Side-chain edits in a minibinder against the leucine-responsive regulatory protein

The target is the leucine-responsive regulatory protein of Pseudomonas.

Target sequence: MSETPCWRRLKRLEENGFISRYEAVLNKEALGYGIKAFVQLSVDAHTVEATRELEEKIKSHSGVFSFHNVTGDCDFIIQLICKNIDDYSFFIDKTLRDIPSIRKIKTFISLREITQNNHLNI

Starting minibinder sequence: SPLPAGAIYLGSEGELKNPADVERAVALFRRQVARLDPSLEEIEMLLAILRRRLQSVTDPFVRRFMQEQIEVLRAAYERRRRRDAQ

In silico complex, binder last:
Amino acid sequence: MSETPCWRRLKRLEENGFISRYEAVLNKEALGYGIKAFVQLSVDAHTVEATRELEEKIKSHSGVFSFHNVTGDCDFIIQLICKNIDDYSFFIDKTLRDIPSIRKIKTFISLREITQNNHLNI
Amino acid sequence: SPLPAGAIYLGSEGELKNPADVERAVALFRRQVARLDPSLEEIEMLLAILRRRLQSVTDPFVRRFMQEQIEVLRAAYERRRRRDAQ
Repeated sequence: MSETPCWRRLKRLEENGFISRYEAVLNKEALGYGIKAFVQLSVDAHTVEATRELEEKIKSHSGVFSFHNVTGDCDFIIQLICKNIDDYSFFIDKTLRDIPSIRKIKTFISLREITQNNHLNI
Repeated sequence: SPLPAGAIYLGSEGELKNPADVERAVALFRRQVARLDPSLEEIEMLLAILRRRLQSVTDPFVRRFMQEQIEVLRAAYERRRRRDAQ
């Protein structure tokens, strides 16, 4: 019975295309992240260029965990993870405010994560 | 209301245009606080966020909403503190 090292087993899965990437689920409190927020945006961007500029400015912020164009009452939803209150306030007051096409901002603070499925169910 | 489960509405830009909008937003916030029953630590975090945001927000209706949210959270804090002490 060979004791094939774990790294060789992983490498075979990568080479065969069964693993496309690796993701870690981080302990946010242990890393110093204290605030998770959801930000809804309504925008008045009339050109592809204006939309691209908005998207690039938002996704360049290191606290943006996810960023989606959506249907419904708003145009975008951002999942934001911030180190502290100042980091959160800077995103809302500076990063978003410097985007002229934004018409409405709604913010929600996550108090508790009720359920999250972070993996594929095959 | 299309709010994520376990999240609390904290602020809005561009939605509050008159005192009735503020009153409606406060009423919704009060119901959310009652439903979520935040811990003392969670209330302290929300208060700190609101107080920090008030340093930069200039819209008078948004400011009034945040001031009312602070009052709702202060009342919730006292209620929770008394309950936790028993």

All structures and effects on binding described here are computed predictions, not measurements.

The first mutant carries I8→Y, which is predicted to hurt binding severely relative to the template, meaning the best design so far and at this point the starting sequence. I8 lies on the binder's strand, pairs its backbone with target I109, and rests its side chain against target I109 and L111. Tyrosine keeps the pairing and the L111 contact but gives up the packing on I109, while binder G6 loses its backbone hydrogen bond to target R112. The large, polar-tipped ring probably fits this aliphatic patch poorly.

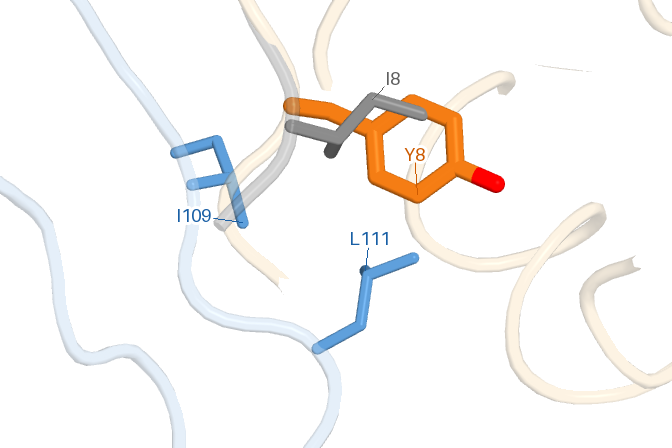
The I8→Y edit beside target I109 and L111, with the old side chain in gray, the new one in orange and target residues in blue. Each close-up shows one of several predicted models, with close polar atoms joined by dashes; the text counts only contacts that most of the models share.

Against the target, the M45→L form is expected to perform on a par with the template. M45, in the binder's second helix, only grazes target G34, I35, I85, I109 and L111, and leucine still brushes I35 and I85. Such glancing contacts appear to tolerate a swap between hydrophobic residues. The template keeps methionine.

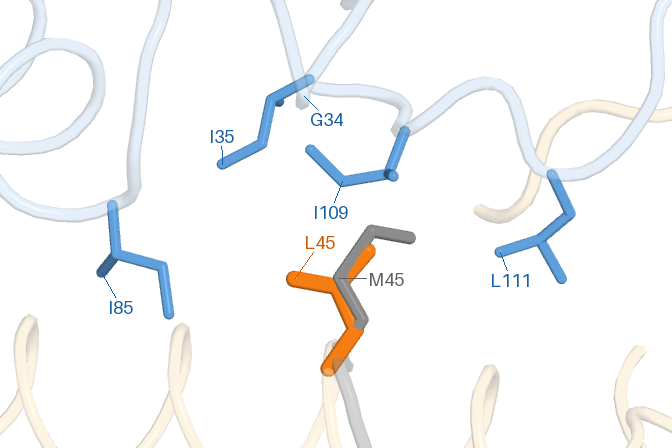
The M45→L edit with target G34, I35, I85, I109 and L111.

With A5→I, the modelled binder engages the target less readily. A5, in the loop before the strand, lightly touches target I114, and isoleucine reaches target R112 as well. Binder G6, L36 and D37 all lose their backbone hydrogen bonds to that arginine, suggesting that the branched side chain disturbs a polar network while adding little packing.

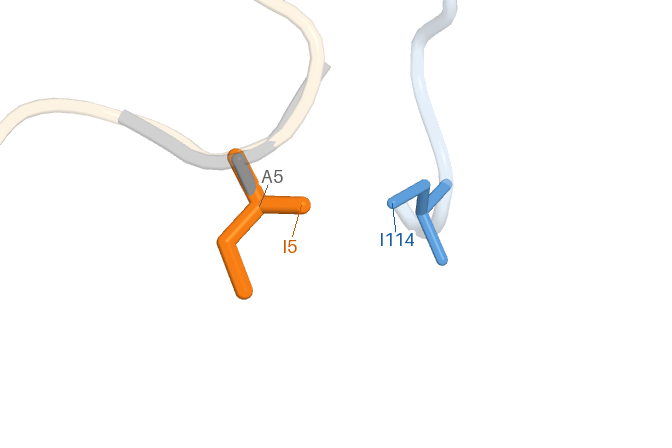
The A5→I edit beside target I114.

The affinity of the L36→W mutant is estimated to be far lower than the template's. L36, in the binder's first helix, lies against target L111 and hydrogen-bonds through its backbone to target R112. The tryptophan mutant cannot be placed reliably on the target, so its contacts cannot be read. The indole may simply be too large for the site.

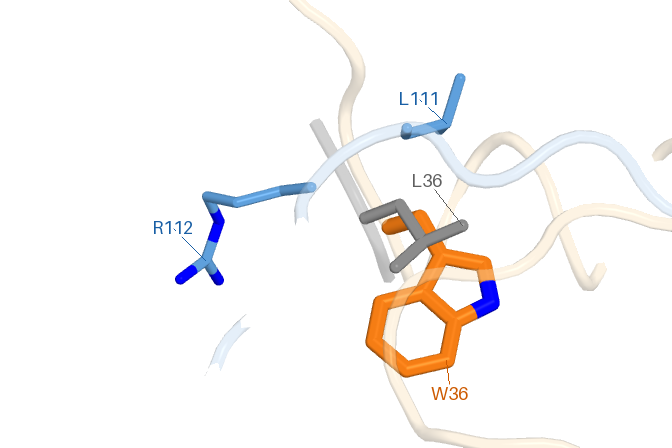
The L36→W edit with target L111 and R112.

For the A7→Y mutant, predicted affinity declines. A7, on the binder's strand, contacts target F38, and tyrosine keeps this contact while extending to target S110. Other contacts shift, however: binder P4 leaves target F38, binder G11 loses its backbone pairing with target T107, and binder S12 replaces E13 in packing against target I105. Making room for the ring seems to cost more than its added contact returns.

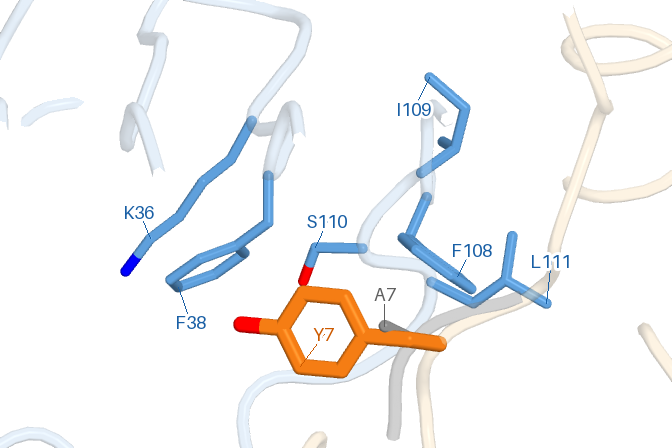
The A7→Y edit among target residues including F38, F108 and S110.

The edit L36→A appears to weaken binding in the prediction. Alanine scarcely reaches target L111, and the backbone hydrogen bond from this position to target R112 disappears. The arginine also loses its hydrogen bonds with binder G6 and D37 and its salt bridge with binder E42. Leucine's bulk may therefore help to hold the neighbouring polar groups in place.

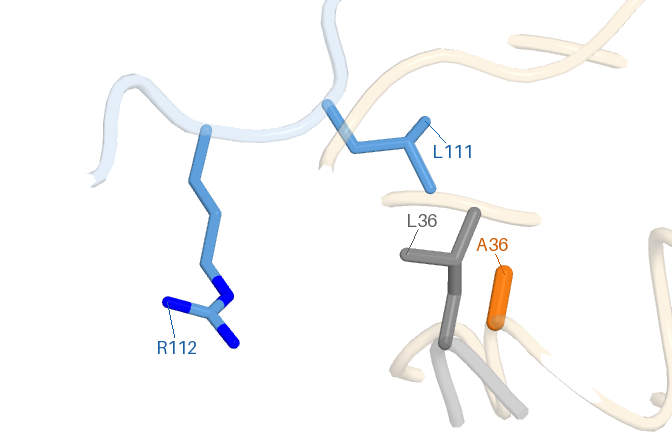
The L36→A edit with target L111 and R112.

The D37→N form is computed to bind about as well as the template. D37, in the loop between the binder's helices, hydrogen-bonds through its backbone to target R112, whereas asparagine only skims that residue. Neither this bond nor the negative charge seems essential, and the template is unchanged.

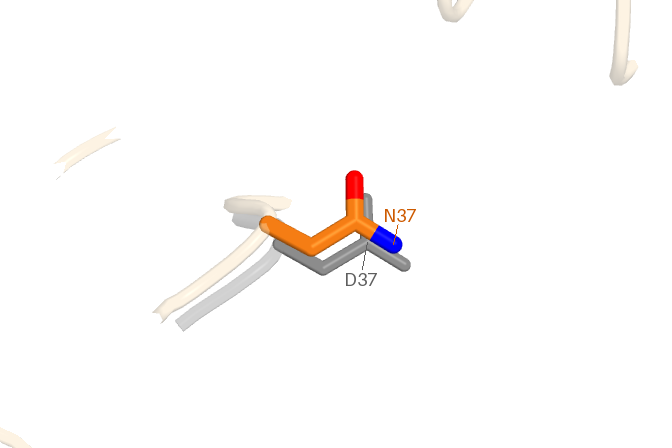
The D37→N edit, with no target residue near enough to be drawn.

Carrying A7→G, the binder is expected to bind less readily. Removing the methyl group removes the contact with target F38 and leaves only a faint touch on target I109. Binder G11 also loses a hydrogen bond to target T107. Glycine's flexibility probably loosens the strand, and since tyrosine also fares worse here, the position appears to suit a small side chain.

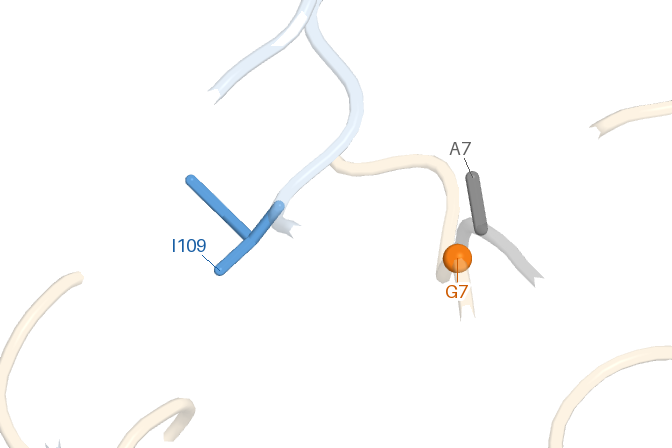
The A7→G edit near target I109, with the old binder laid onto the new pose.

The Y9→S mutant has a lower estimated affinity than the template. Y9, on the binder's strand, lies across target K106 and F108. Serine retains contact with F108 and adds a hydrogen bond to the backbone of target T107, but neither it nor binder E15 now packs against K106, although binder S12 does. A short polar group is apparently a poor substitute for carbon that covers the long stem of the lysine.

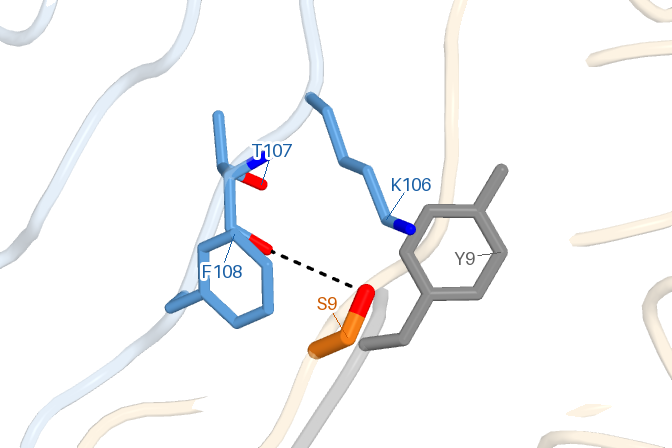
The Y9→S edit with target K106, T107 and F108.

For D37→S, computed affinity holds steady, and the edit is not retained. Serine preserves the hydrogen bond to target R112, which is made by the binder's backbone and so needs no carboxylate. As with asparagine, a small neutral polar residue seems to serve this loop as well as aspartate.

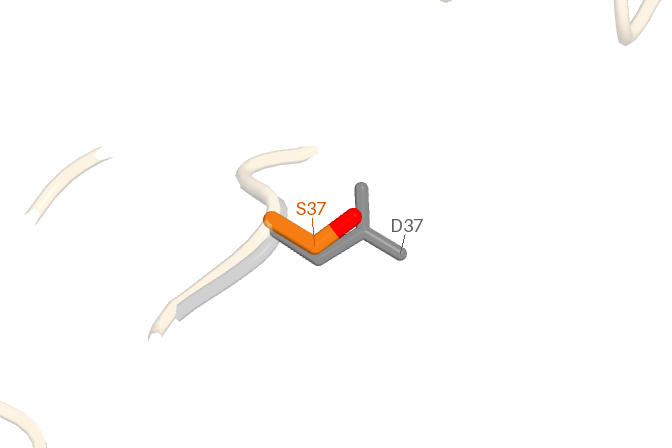
The D37→S edit, with no target residue close enough to show.

The edit L28→E seems not to matter for predicted binding. This position in the binder's first helix has no lasting contact with the target as either leucine or glutamate, which may explain why a new charge has so little effect. Binder L36 loses its packing against target L111 without evident cost. The template keeps leucine.

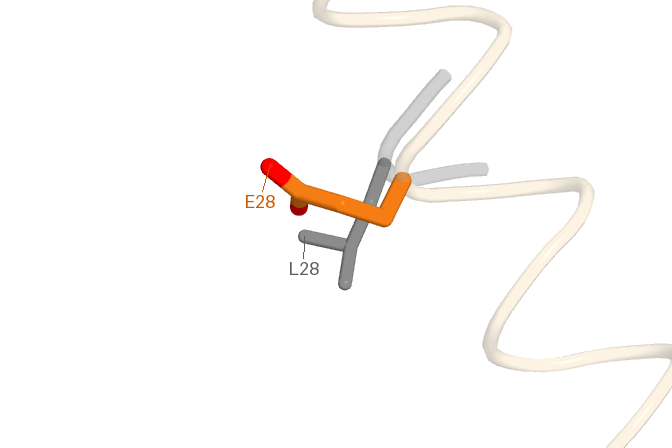
The L28→E edit, with no target residue within drawing range.

Against the target, the L10→V form is predicted to perform better than the template. L10, on the binder's strand, pairs its backbone with target T107 and contacts target I109. Valine keeps both and also packs against target T107 and F108, while binder D37 loses its hydrogen bond to target R112. Valine branches close to the backbone and favors an extended conformation, which plausibly seats the two strands more snugly. This mutant becomes the template.

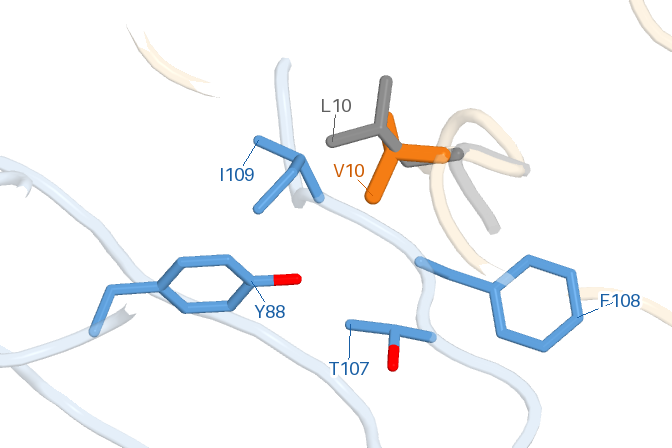
The L10→V edit with target Y88, T107, F108 and I109.

With Y9→L added, the modelled binder binds more readily. Leucine spans target K106 and F108 as tyrosine does. Binder E15 gains packing against target K104, whereas binder A7, I8 and E13 lose theirs against target F38, I109 and I105, respectively. These contacts do not by themselves explain the gain, though leucine offers the nonpolar reach that serine lacks and may fit more easily than a ring. The template now carries L10→V + Y9→L.

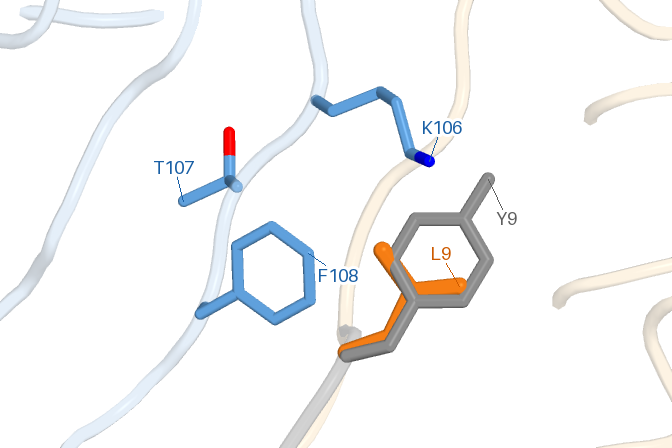
The Y9→L edit with target K106, T107 and F108.

The affinity of the P4→Y mutant is estimated to be close to the template's. P4, in the binder's opening loop, rests on target F38. Tyrosine keeps that contact, reaches target F108 and hydrogen-bonds to target Q40. The loss of proline's rigidity may offset these additions, and the template keeps proline.

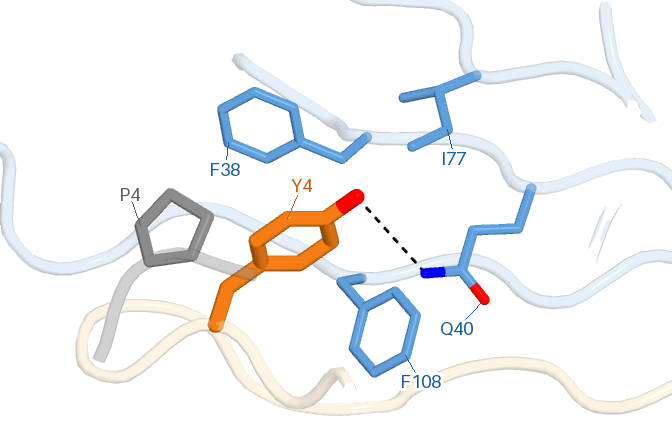
The P4→Y edit with target F38, Q40, I77 and F108.

For the L36→F mutant, predicted affinity falls steeply. Phenylalanine preserves both the packing against target L111 and the backbone hydrogen bond to target R112, and binder R53 even gains contact with target Y88, so the contacts do not account for the fall. Taken with tryptophan and alanine, the result suggests a site matched to leucine's size and shape, where an aromatic ring costs more than a shortened side chain.

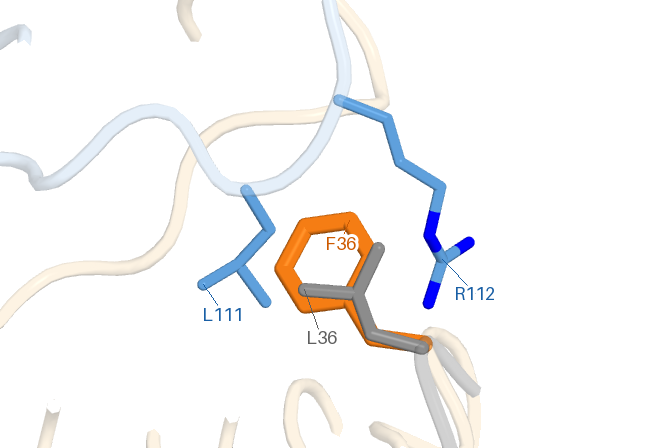
The L36→F edit with target L111 and R112.

The edit E15→D makes little difference to computed binding. E15, in the loop after the binder's strand, lies along target K104 and K106. The shorter aspartate packs only against K104 but forms salt bridges with both lysines. Charge pairing appears to balance the lost packing, and glutamate stays in the template.

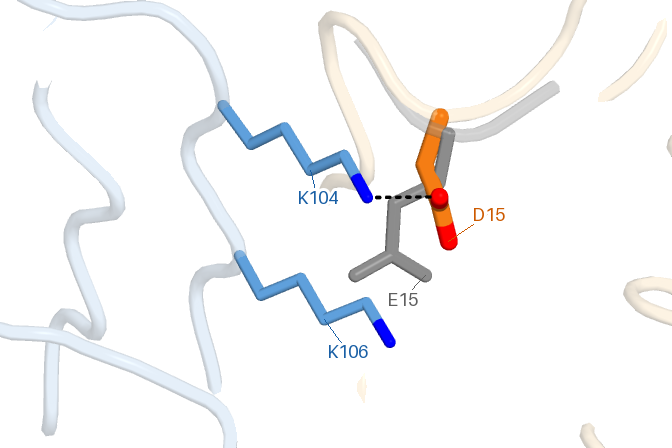
The E15→D edit with target K104 and K106.

The E42→L form is expected to bind far more weakly than the template. E42, in the binder's second helix, both packs against target L111 and forms a salt bridge with target R112. Leucine can supply only the packing, and binder L36 also loses its backbone hydrogen bond to the arginine. The carboxylate probably anchors R112 where the binder's backbone can engage it.

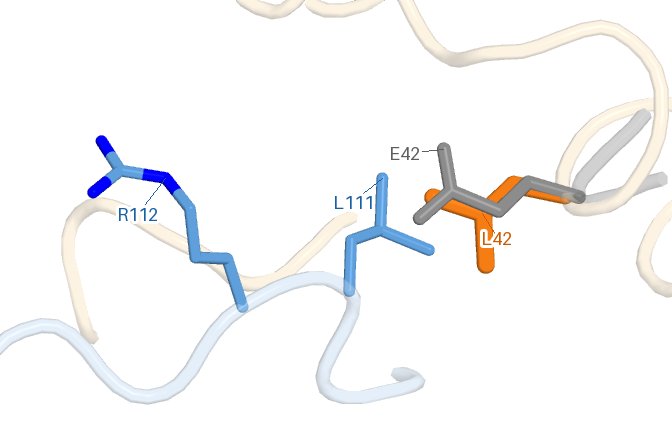
The E42→L edit with target L111 and R112.

With L9→F, the binder is predicted to bind less readily. Phenylalanine contacts target K106 and F108 just as leucine does, and binder I8, E13 and I49 pick up packing against target I109, I105 and I35, respectively. The contacts again leave the outcome unexplained. Because leucine outperforms both phenylalanine and tyrosine, the drawback is more likely the ring itself than tyrosine's hydroxyl group.

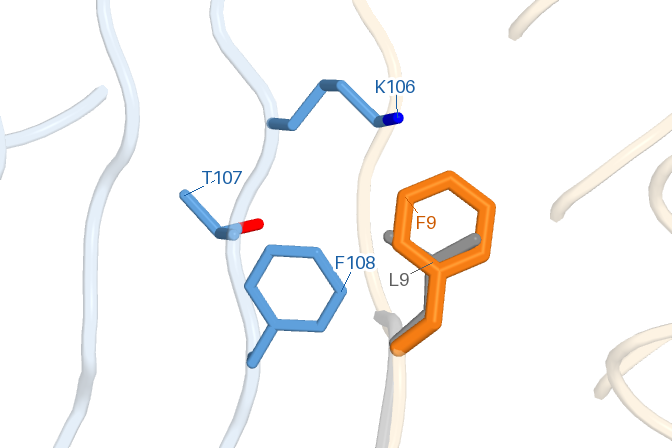
The L9→F edit with target K106, T107 and F108.

The A20→G mutant has an estimated affinity near that of the template. Neither residue makes sustained contact with the target from this position in the binder's first helix. Glycine generally destabilizes helices, but no such cost shows in the predicted binding, and the edit is not carried forward.

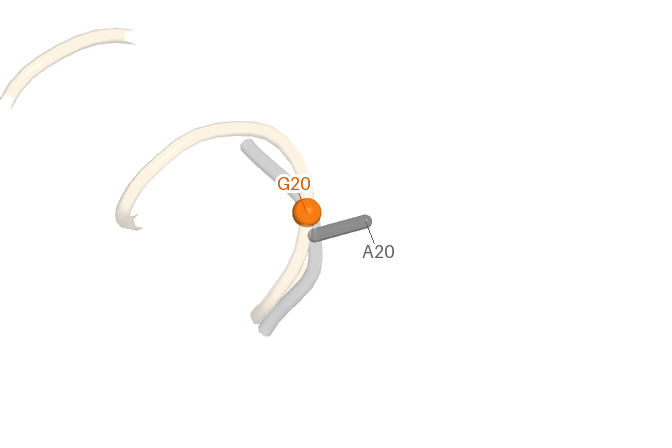
The A20→G edit, with no target residue near enough to appear.

The best design overall carries L10→V + Y9→L. It is predicted to bind far better than the starting design, and its interface is modelled with confidence.

Final minibinder sequence: SPLPAGAILVGSEGELKNPADVERAVALFRRQVARLDPSLEEIEMLLAILRRRLQSVTDPFVRRFMQEQIEVLRAAYERRRRRDAQ

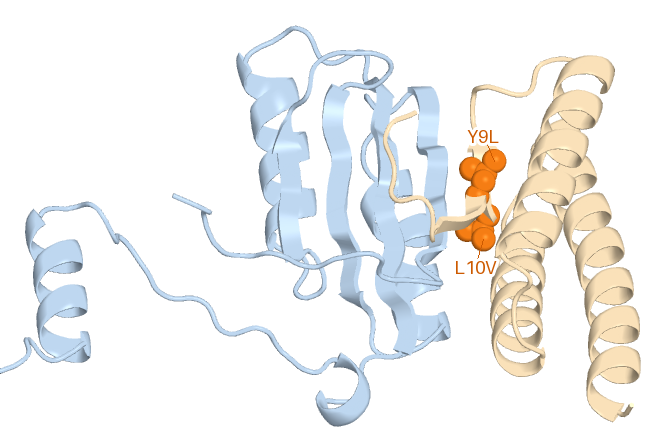
The whole final complex, with the target in pale blue, the binder in pale orange and the side chains changed by L10→V + Y9→L as orange spheres.

The predictions favor a binder that pairs its backbone, from G6 to E13, with the target segment from I105 to R112. Along the binder's strand they prefer aliphatic side chains of modest size: alanine at 7, isoleucine at 8 against target L111, leucine at 9 across target K106 and F108, and valine at 10 against target T107 and I109. At target L111 and R112 they favor leucine at binder position 36 and glutamate at 42, combining nonpolar packing with a salt bridge. Either acidic residue at binder position 15 suits target K104 and K106. The second helix also sets binder L46 and I49 on the patch formed by target I85, Y88 and I109, and pairs binder R52 and R53 with target D86 and D93, although no mutant tests these positions.

The predictions disfavor the aromatic residues tried at binder positions 7, 8, 9 and 36, trimming 7, 9 or 36 to a very small residue, added bulk at 5, and a hydrophobic replacement for the acid at 42. They tolerate the edits tried at 4, 20, 28, 37 and 45 without rewarding them. On this target they appear to favor well-fitted side chains and an undisturbed network around target R112 over the mere addition of contacts.